The target is the bacterial Rho-binding antiterminator.

Target sequence: MKIIKTKTLPYKPVSCSFHDELESLAVRQTSVEIIHRVESGDQNCIKSKIKDIITKDGAEFLILENDIQIRLDLIISVDGKELVNYC

Starting antibody Fv, with heavy (HC) and light (LC) chains each numbered sequentially: VH: EVQLVESGGGVVQPGGSLRLSCVASGFTFSNAHMNWVRQAPGKGLEWVAFVSYDGSNKYYAESVRGRFTISRDDSKNTVFLQMDSLRPEDTAIYYCAKEIEYLGGYTDSSTFHHWGQGTLVTVSS VL: QSALTQPASVSGSPGQSITISCTGTTSDIGKHDDVSWYQQHPGKAPKAIIFDVAHRLSGISNRFSGSKFGNTASLTISGLQAEDEADYYCAADGDNNTFLFGGGTKVTVL

The predicted pose of the binder on its target:
């Protein structure tokens, strides 16, 4: 039986159109600016290429350069294209 | 890039103590779970201890529980392994390992992304 | 919890494909897609090659692929090369907040 190592928020699936936008960016291999929430709820900004999108444990994750990961429902905007207006 | 440098290994008699250090650089230390993994001479890998990115969870292999203590000091980008009541079977190279970073939405699965070069601990003789 | 079971050794000729098995329990492997694979050359630290059964880490050749069926995960190395001669370990999260490595497989390139 697996036990949760850390506390995480429940995953909320993203829209199909946002998912499609992220897949398009992954194919293009351009470096993009990503604004996202961290576990505390604070906002952070990182610039990276999107390597892939994967699914694990019922949630979807963006794979960035250096194998850094962000859960899709924590992404606020990519190159200024917003899912949710938090800025 | 990512570097993990272990130190503090040496020769100690059974029942003795050692404290290992692992100094990290090239990534945001507070974003990563950290682990110790050991390898006895000529043997395979054995996971030893885990500390979560925020220090709130610590887990140990059964073989070391009660004798070893993992800790982290994020102000120094350092992970520690305090090893007490050492036994000959603790003889191994001890590696510090950094898990894949999550910027949010951590999962329960572990992948040991980057490893240090290890520090040798010899118990006996 | 039991260690993950790997063959002690596997060999192949340059250019061929080899497969390394990793067998565990339903709770360690069968129910979860959390298997990772590590390569270790003599005298060197281990290097992560695959996570979550089939996803390659950055910089890992597409000659390395992973799969899982039932309680057995597999690492396949296609187009075998001399530099692939190393020890290979599978790993997965175990019960009670533990972590498990397989016993390791020595790959020899003939």
């Amino acid at each position: 039986m697996k036990i949760i190592k850390t506390k995480t928020l429940p995953y909320k699936p993203v829209s199909c159109s946002f998912h499609d936008e992220l897949e398009s960016l992954a194919v293009r291999q351009t470096s993009v600016e990503i604004i996202h929430r961290v576990e505390s709820g604070d906002q952070n900004c990182i610039k990276s290429k999107i390597k892939d999108i994967i699914t694990k444990d019922g949630a979807e994750f963006l794979i960035l350069e250096n194998d850094i990961q962000i859960r899709l429902d924590l992404i606020i905007s990519v190159d200024g294209k917003e899912l949710v207006n938090y800025c | 890039e990512v570097q993990l440098v272990e130190s503090g290994g040496g020769v100690v008699q059974p029942g003795g103590s050692l404290r290992l250090s692992c100094v990290a650089s090239g990534f945001t230390f507070s974003n990563a779970h950290m682990n110790w993994v050991r390898q006895a001479p000529g043997k395979g890998l054995e996971w030893v201890a885990f500390v979560s990115y925020d220090g709130s969870n610590k887990y140990y292999a059964e073989s070391v529980r009660g004798r070893f203590t993992i800790s982290r000091d994020d102000s120094k980008n350092t992970v520690f392994l305090q090893m007490d009541s050492l036994r000959p079977e603790d003889t191994a190279i001890y590696y510090c390992a950094k898990e894949i970073e999550y910027l949010g939405g951590y999962t329960d699965s572990s992948t040991f992304h980057h490893w240090g070069q290890g520090t040798l601990v010899t118990v006996s003789s | 919890q039991s260690a993950l079971t790997q063959p002690a050794s596997v060999s192949g000729s340059p250019g061929q494909s080899i497969t390394i098995s990793c067998t565990g329990t339903t709770s360690d492997i069968g129910k979860h897609d959390d298997v990772s694979w590590y390569q270790q050359h003599p005298g060197k630290a281990p290097k992560a090659i695959i996570f979550d059964v089939a996803h390659r880490l950055s910089g890992i050749s597409n000659r390395f692929s992973g799969s899982k069926f039932g309680n057995t995960a597999s690492l396949t190395i296609s187009g075998l090369q001399a530099e692939d001669e190393a020890d290979y370990y599978c790993a997965a999260d175990g019960d009670n907040n533990t972590f498990l490595f397989g016993g390791g497989t020595k790959v020899t390139v003939l």

All structures and effects on binding come from a model, and none has been measured.

## Variant 1: LC 51 and 57

LC Phe51 to Tyr and LC Leu57 to Ile together are predicted to bind better, and this variant becomes the parent sequence. Framework residue 51 trades contact with target Ile54 for a hydrogen bond to target Gln69, while Ile57 in CDR-L2 largely withdraws from target Asp67. The added hydroxyl may explain the gain, though neither substitution is isolated.

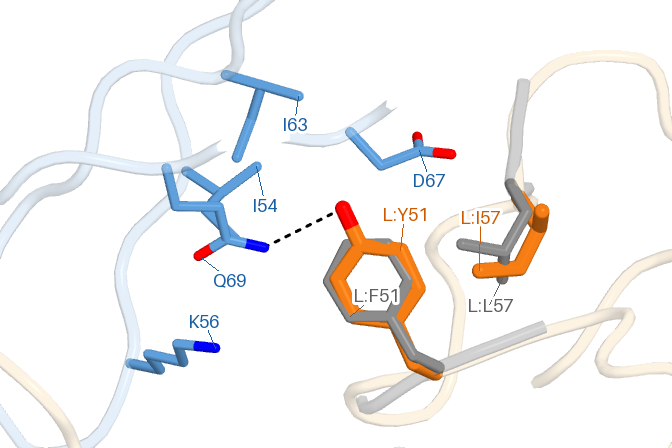
LC Phe51 to Tyr and Leu57 to Ile near target Ile54, Asp67 and Gln69, with old side chains gray, new ones orange and target residues blue. Here and below, any dashes link polar atoms that lie close in one sampled model; some don't hold up in repeat predictions, and the text doesn't count them.

## Variant 2: LC 32

LC His32 to Glu is predicted to bind worse. This CDR-L1 residue still lies against target Lys2, but now places a negative charge near target Asp57, which probably repels it.

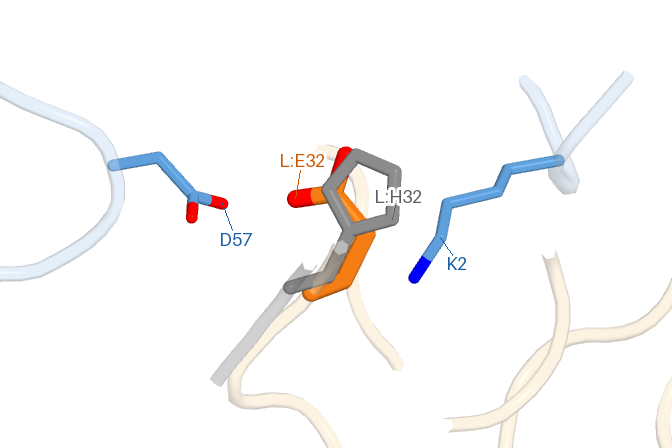
LC His32 to Glu with target Lys2 and Asp57.

## Variant 3: HC 109, LC 51 and 52

With HC Ser109 to Asp, LC Tyr51 to Arg and LC Asp52 to Thr, predicted binding is far worse. Arg51 keeps the hydrogen bond to target Gln69, and Asp109 is peripheral. Thr52 still touches target Lys56 but cannot form the old salt bridge, and HC Tyr102 loses its hydrogen bond to that lysine. Leaving its charge without these partners is a plausible cost.

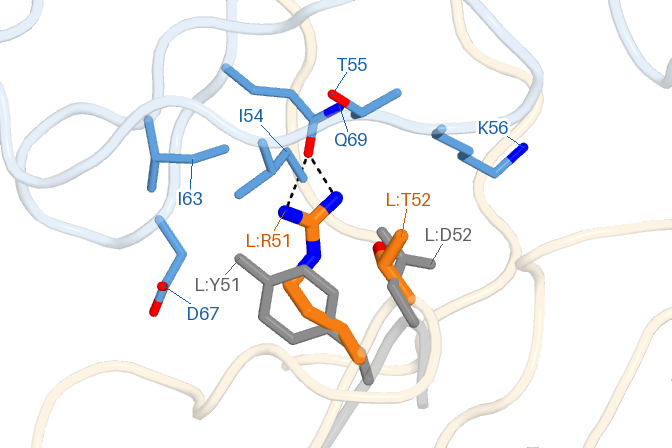
LC Tyr51 to Arg and Asp52 to Thr near target Lys56 and Gln69.

## Variant 4: HC 59, 102 and 108

Combining HC Tyr59 to Asn, Tyr102 to Phe and Asp108 to Ser gives worse predicted binding. The pose shifts: Phe102, lacking the hydroxyl that bonded to target Lys56, now meets target Thr6. Ser108 leaves target Ile4 and Lys5 for Lys56 and Phe61, and Asn59 has no stable contact. The rearrangement prevents blaming any single substitution.

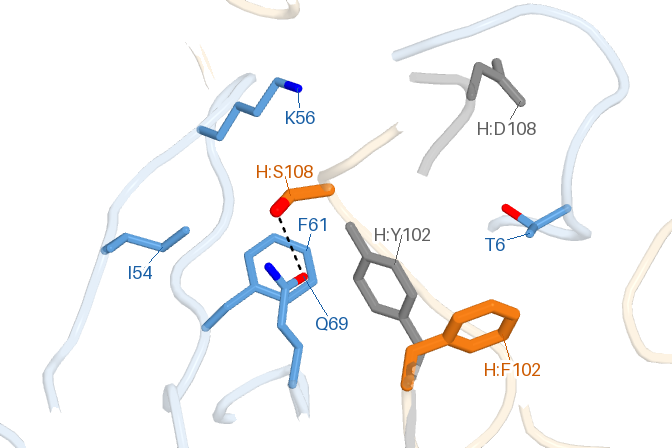
HC Asp108 to Ser and Tyr102 to Phe near target Thr6, Lys56 and Phe61, with the old binder overlaid on the new pose.

## Variant 5: HC 103

The model predicts worse binding for HC Leu103 to Tyr. This CDR-H3 leucine nestles among target His36, Ile46, Ile68 and Ile70. Tyrosine keeps the backbone bond to target Gln69 and adds one to Arg71, but exchanges Ile46 for Val38. The largely aliphatic pocket seems to suit a branched side chain better than a ring.

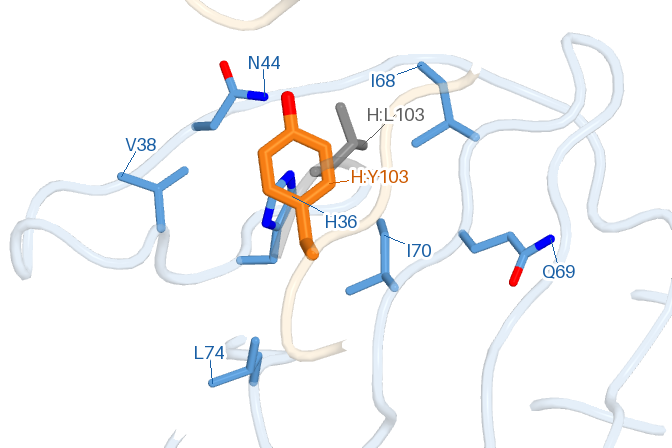
HC Leu103 to Tyr among target His36, Val38, Ile68 and Ile70.

## Variant 6: HC 106 and 109, LC 96

A variant carrying HC Tyr106 to Trp, HC Ser109 to Leu and LC Asn96 to Ile is predicted to bind worse. Trp106 rests more fully against target Glu39, the Leu109 backbone bonds to target Lys5, and Ile96 retains a backbone bond to target Met1. These contacts do not explain the decline.

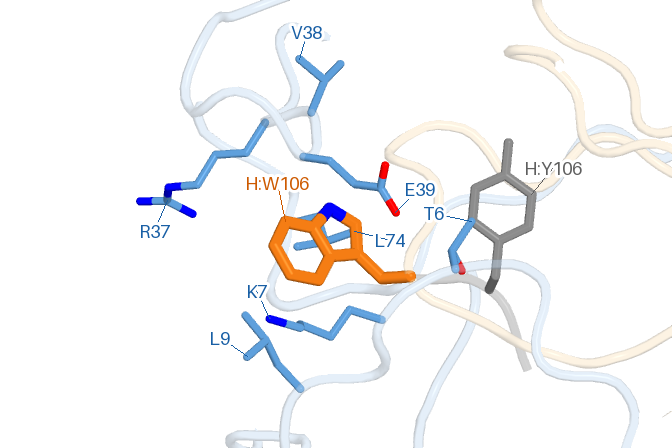
HC Tyr106 to Trp near target Thr6 and Glu39.

## Variant 7: HC 105 and 106, LC 51

Predicted binding is worse with HC Gly105 to Pro, HC Tyr106 to Lys and LC Tyr51 to Ser. Proline touches target Glu39 and Leu74 but, having no amide hydrogen, gives up glycine's backbone bond to Glu39. Lys106 only grazes the target, and the short Ser51 no longer bonds to target Gln69. Either lost bond could contribute.

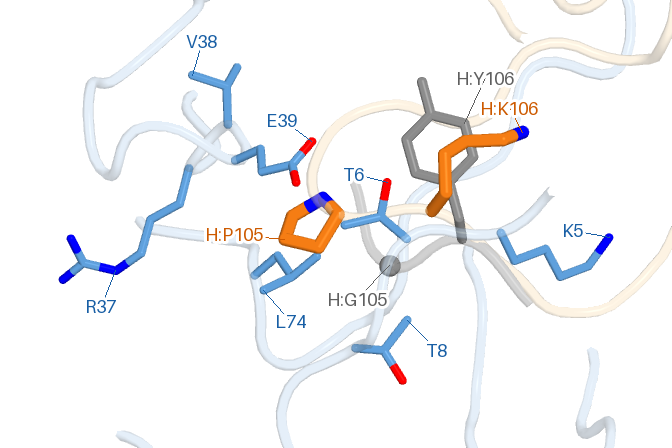
HC Gly105 to Pro and Tyr106 to Lys near target Thr6, Glu39 and Leu74.

## Variant 8: HC 100 and 105

Pairing HC Ile100 to Leu with HC Gly105 to Ile also yields worse predicted binding. Residue 100 moves from target Gln69 to Asp67. Ile105 reaches target Leu9 and Leu74, but the backbone bond to Glu39 disappears again, suggesting that hydrophobic contact here does not make up for it.

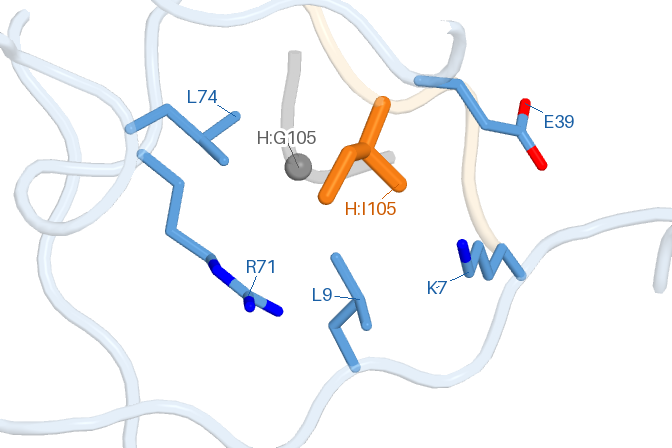
HC Gly105 to Ile near target Leu9, Glu39 and Leu74.

## Variant 9: HC 113, LC 34

HC His113 to Tyr with LC Asp34 to Gly is predicted to bind worse. Tyr113 preserves the hydrogen bond to target Asp67 and adds one to the Asn66 backbone. Gly34, however, forfeits a salt bridge with target Lys2, and LC Tyr51 loses its bond to target Gln69. These losses may outweigh the addition.

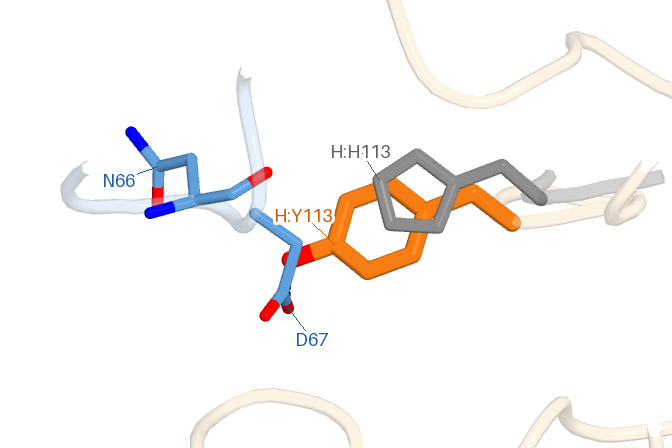
HC His113 to Tyr with target Asn66 and Asp67.

## Variant 10: HC 110

For HC Ser110 to Asp, the prediction is worse binding. A hydrogen bond to target Lys5 becomes a salt bridge, so the contacts alone do not account for this. Possibly another carboxylate is costly to desolvate so close to HC Asp108.

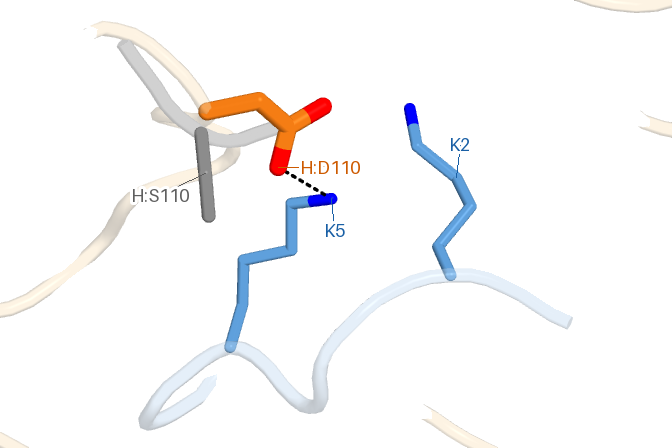
HC Ser110 to Asp with target Lys2 and Lys5.

## Variant 11: HC 107

HC Thr107 to Val is predicted to bind better and joins the parent sequence. Both side chains lie against target Lys56 and Phe61, and neighbouring HC Tyr106 gains a backbone bond to target Glu39. Valine swaps a hydroxyl for a methyl at similar size, which likely suits the aromatic ring and the lysine's aliphatic stem.

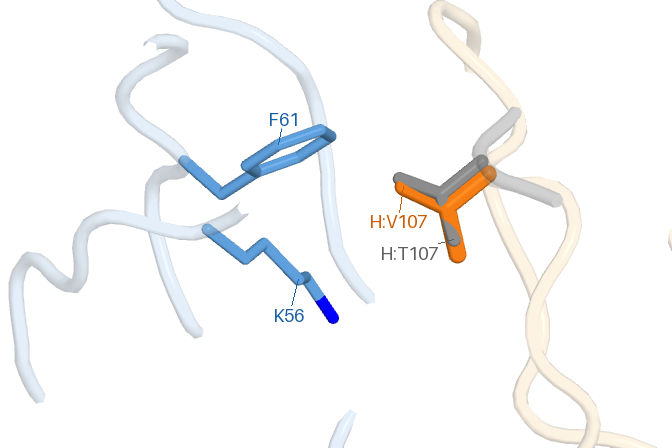
HC Thr107 to Val with target Lys56 and Phe61.

## Variant 12: HC 106 and 108, LC 97

Together, HC Tyr106 to Leu, HC Asp108 to Tyr and LC Asn97 to Met are predicted to bind worse. In an altered pose, Tyr108 abandons target Ile4 and Lys5 for Asp57, Phe61 and Arg71, while Met97 stays on target Ile3. CDR-H3 loses backbone bonds to target Glu39 and Arg71, which the new side-chain contacts apparently cannot replace.

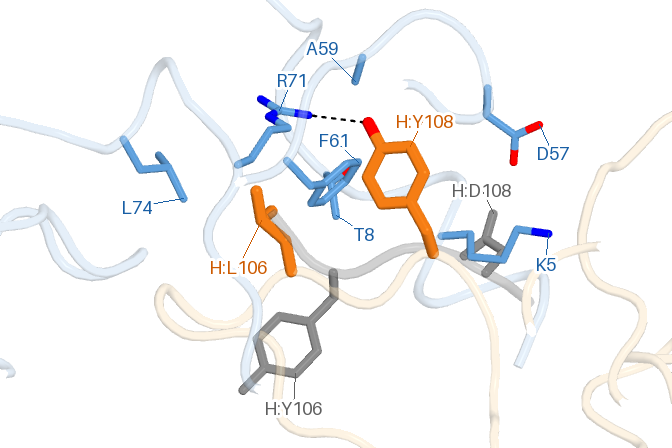
HC Asp108 to Tyr and Tyr106 to Leu near target Lys5, Phe61, Arg71 and Leu74.

## Variant 13: HC 32, LC 54 and 55

Predicted binding is better with HC Ala32 to Val, LC Ala54 to Ser and LC His55 to Tyr, and all three enter the parent sequence. Tyr55 in CDR-L2 keeps histidine's contact with target Ile54, and its longer reach adds a hydrogen bond to the target Thr55 backbone. The other two make no lasting target contact, so Tyr55 is the likeliest contributor, although it is not tested alone.

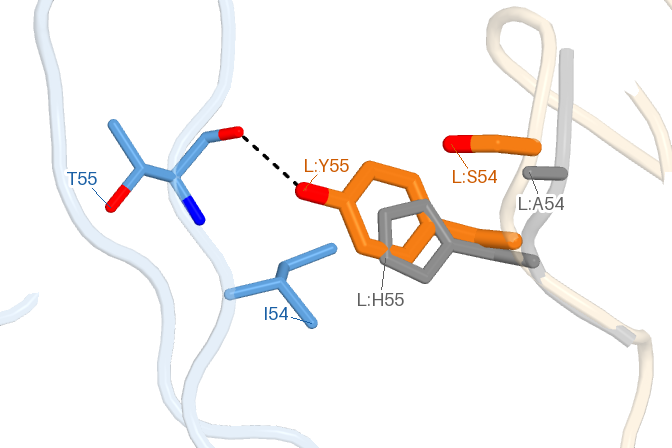
LC His55 to Tyr and Ala54 to Ser near target Ile54 and Thr55.

## Variant 14: LC 96

LC Asn96 to Asp leaves predicted binding about the same, and the parent sequence stands. Either residue only brushes target Met1, so the charge probably has little to act on.

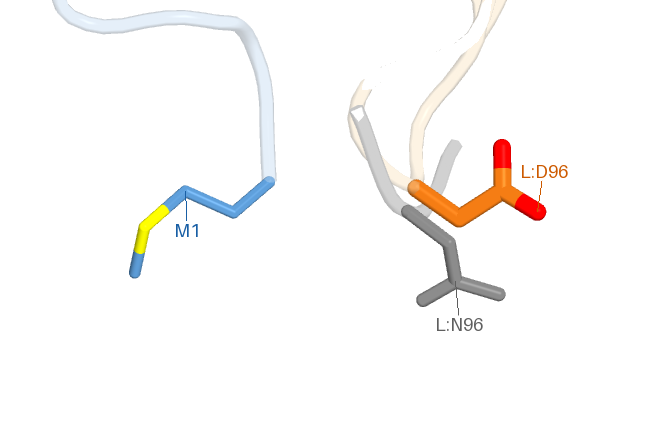
LC Asn96 to Asp beside target Met1.

## Variant 15: HC 104

Far worse binding is predicted for HC Gly104 to Glu. Glutamate contacts target Val38 and the Glu39 backbone, but glycine's backbone bond to target Arg71 goes, as does the bond from HC Gly105 to Glu39. The loop may have no room for a side chain here.

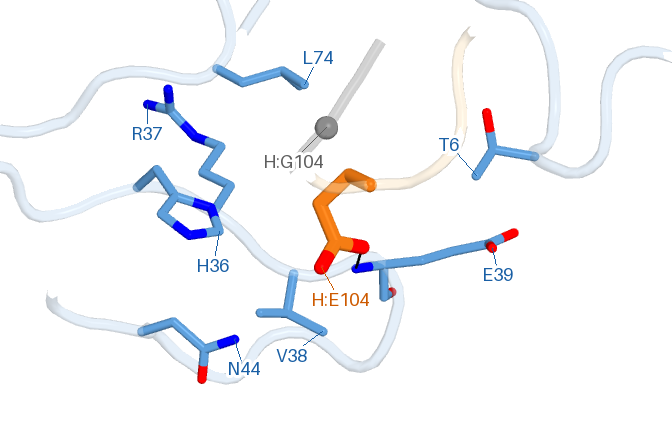
HC Gly104 to Glu near target Val38 and Glu39.

## Variant 16: HC 103 and 104, LC 32

HC Leu103 to Phe, HC Gly104 to Ala and LC His32 to Asp are jointly predicted to bind far worse. The pose moves, and Phe103, like tyrosine before it, exchanges target Ile46 for Val38. Ala104 meets target Phe61 and loses its backbone bond to Arg71, while Asp32 drifts from target Lys2. Each resembles an earlier unfavourable substitution, so all may contribute.

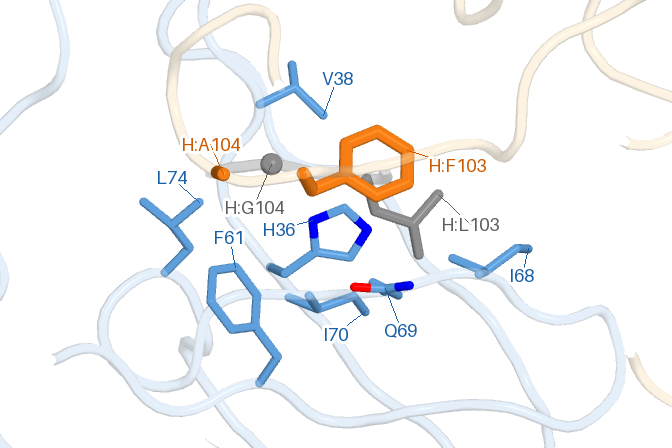
HC Leu103 to Phe and Gly104 to Ala near target His36, Val38, Phe61 and Ile70.

## What the predictions favor

Variant 13, which also carries the substitutions of variants 1 and 11, is the best overall and is predicted to bind far better than the start.

Final sequence: VH: EVQLVESGGGVVQPGGSLRLSCVASGFTFSNVHMNWVRQAPGKGLEWVAFVSYDGSNKYYAESVRGRFTISRDDSKNTVFLQMDSLRPEDTAIYYCAKEIEYLGGYVDSSTFHHWGQGTLVTVSS VL: QSALTQPASVSGSPGQSITISCTGTTSDIGKHDDVSWYQQHPGKAPKAIIYDVSYRISGISNRFSGSKFGNTASLTISGLQAEDEADYYCAADGDNNTFLFGGGTKVTVL

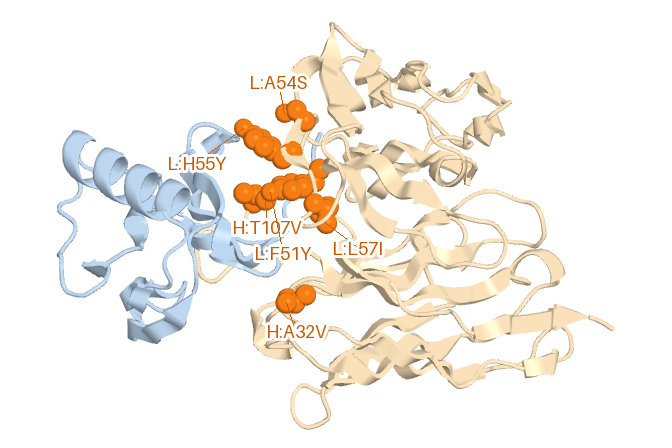
The final complex, with the target pale blue, the binder pale orange and side chains that differ from the start as orange spheres.

The predictions favor a CDR-H3 whose backbone pairs with target Gln69, Arg71 and Glu39. That means glycine at HC 104 and probably 105, leucine at HC 103 in the pocket lined by target Ile46, Ile68 and Ile70, and a compact nonpolar valine at HC 107 against target Phe61.

Around this loop, evidence from combined substitutions supports tyrosines at LC 51 and 55, bonding to target Gln69 and the Thr55 backbone. It also supports keeping the partners of the target's lysines: LC Asp34 for Lys2, HC Asp108 for the Lys5 backbone, and LC Asp52 and HC Tyr102 for Lys56.

The predictions disfavor aromatic rings at HC 103, side chains at HC 104, and new acids at LC 32 or HC 110, even where a target lysine is within reach.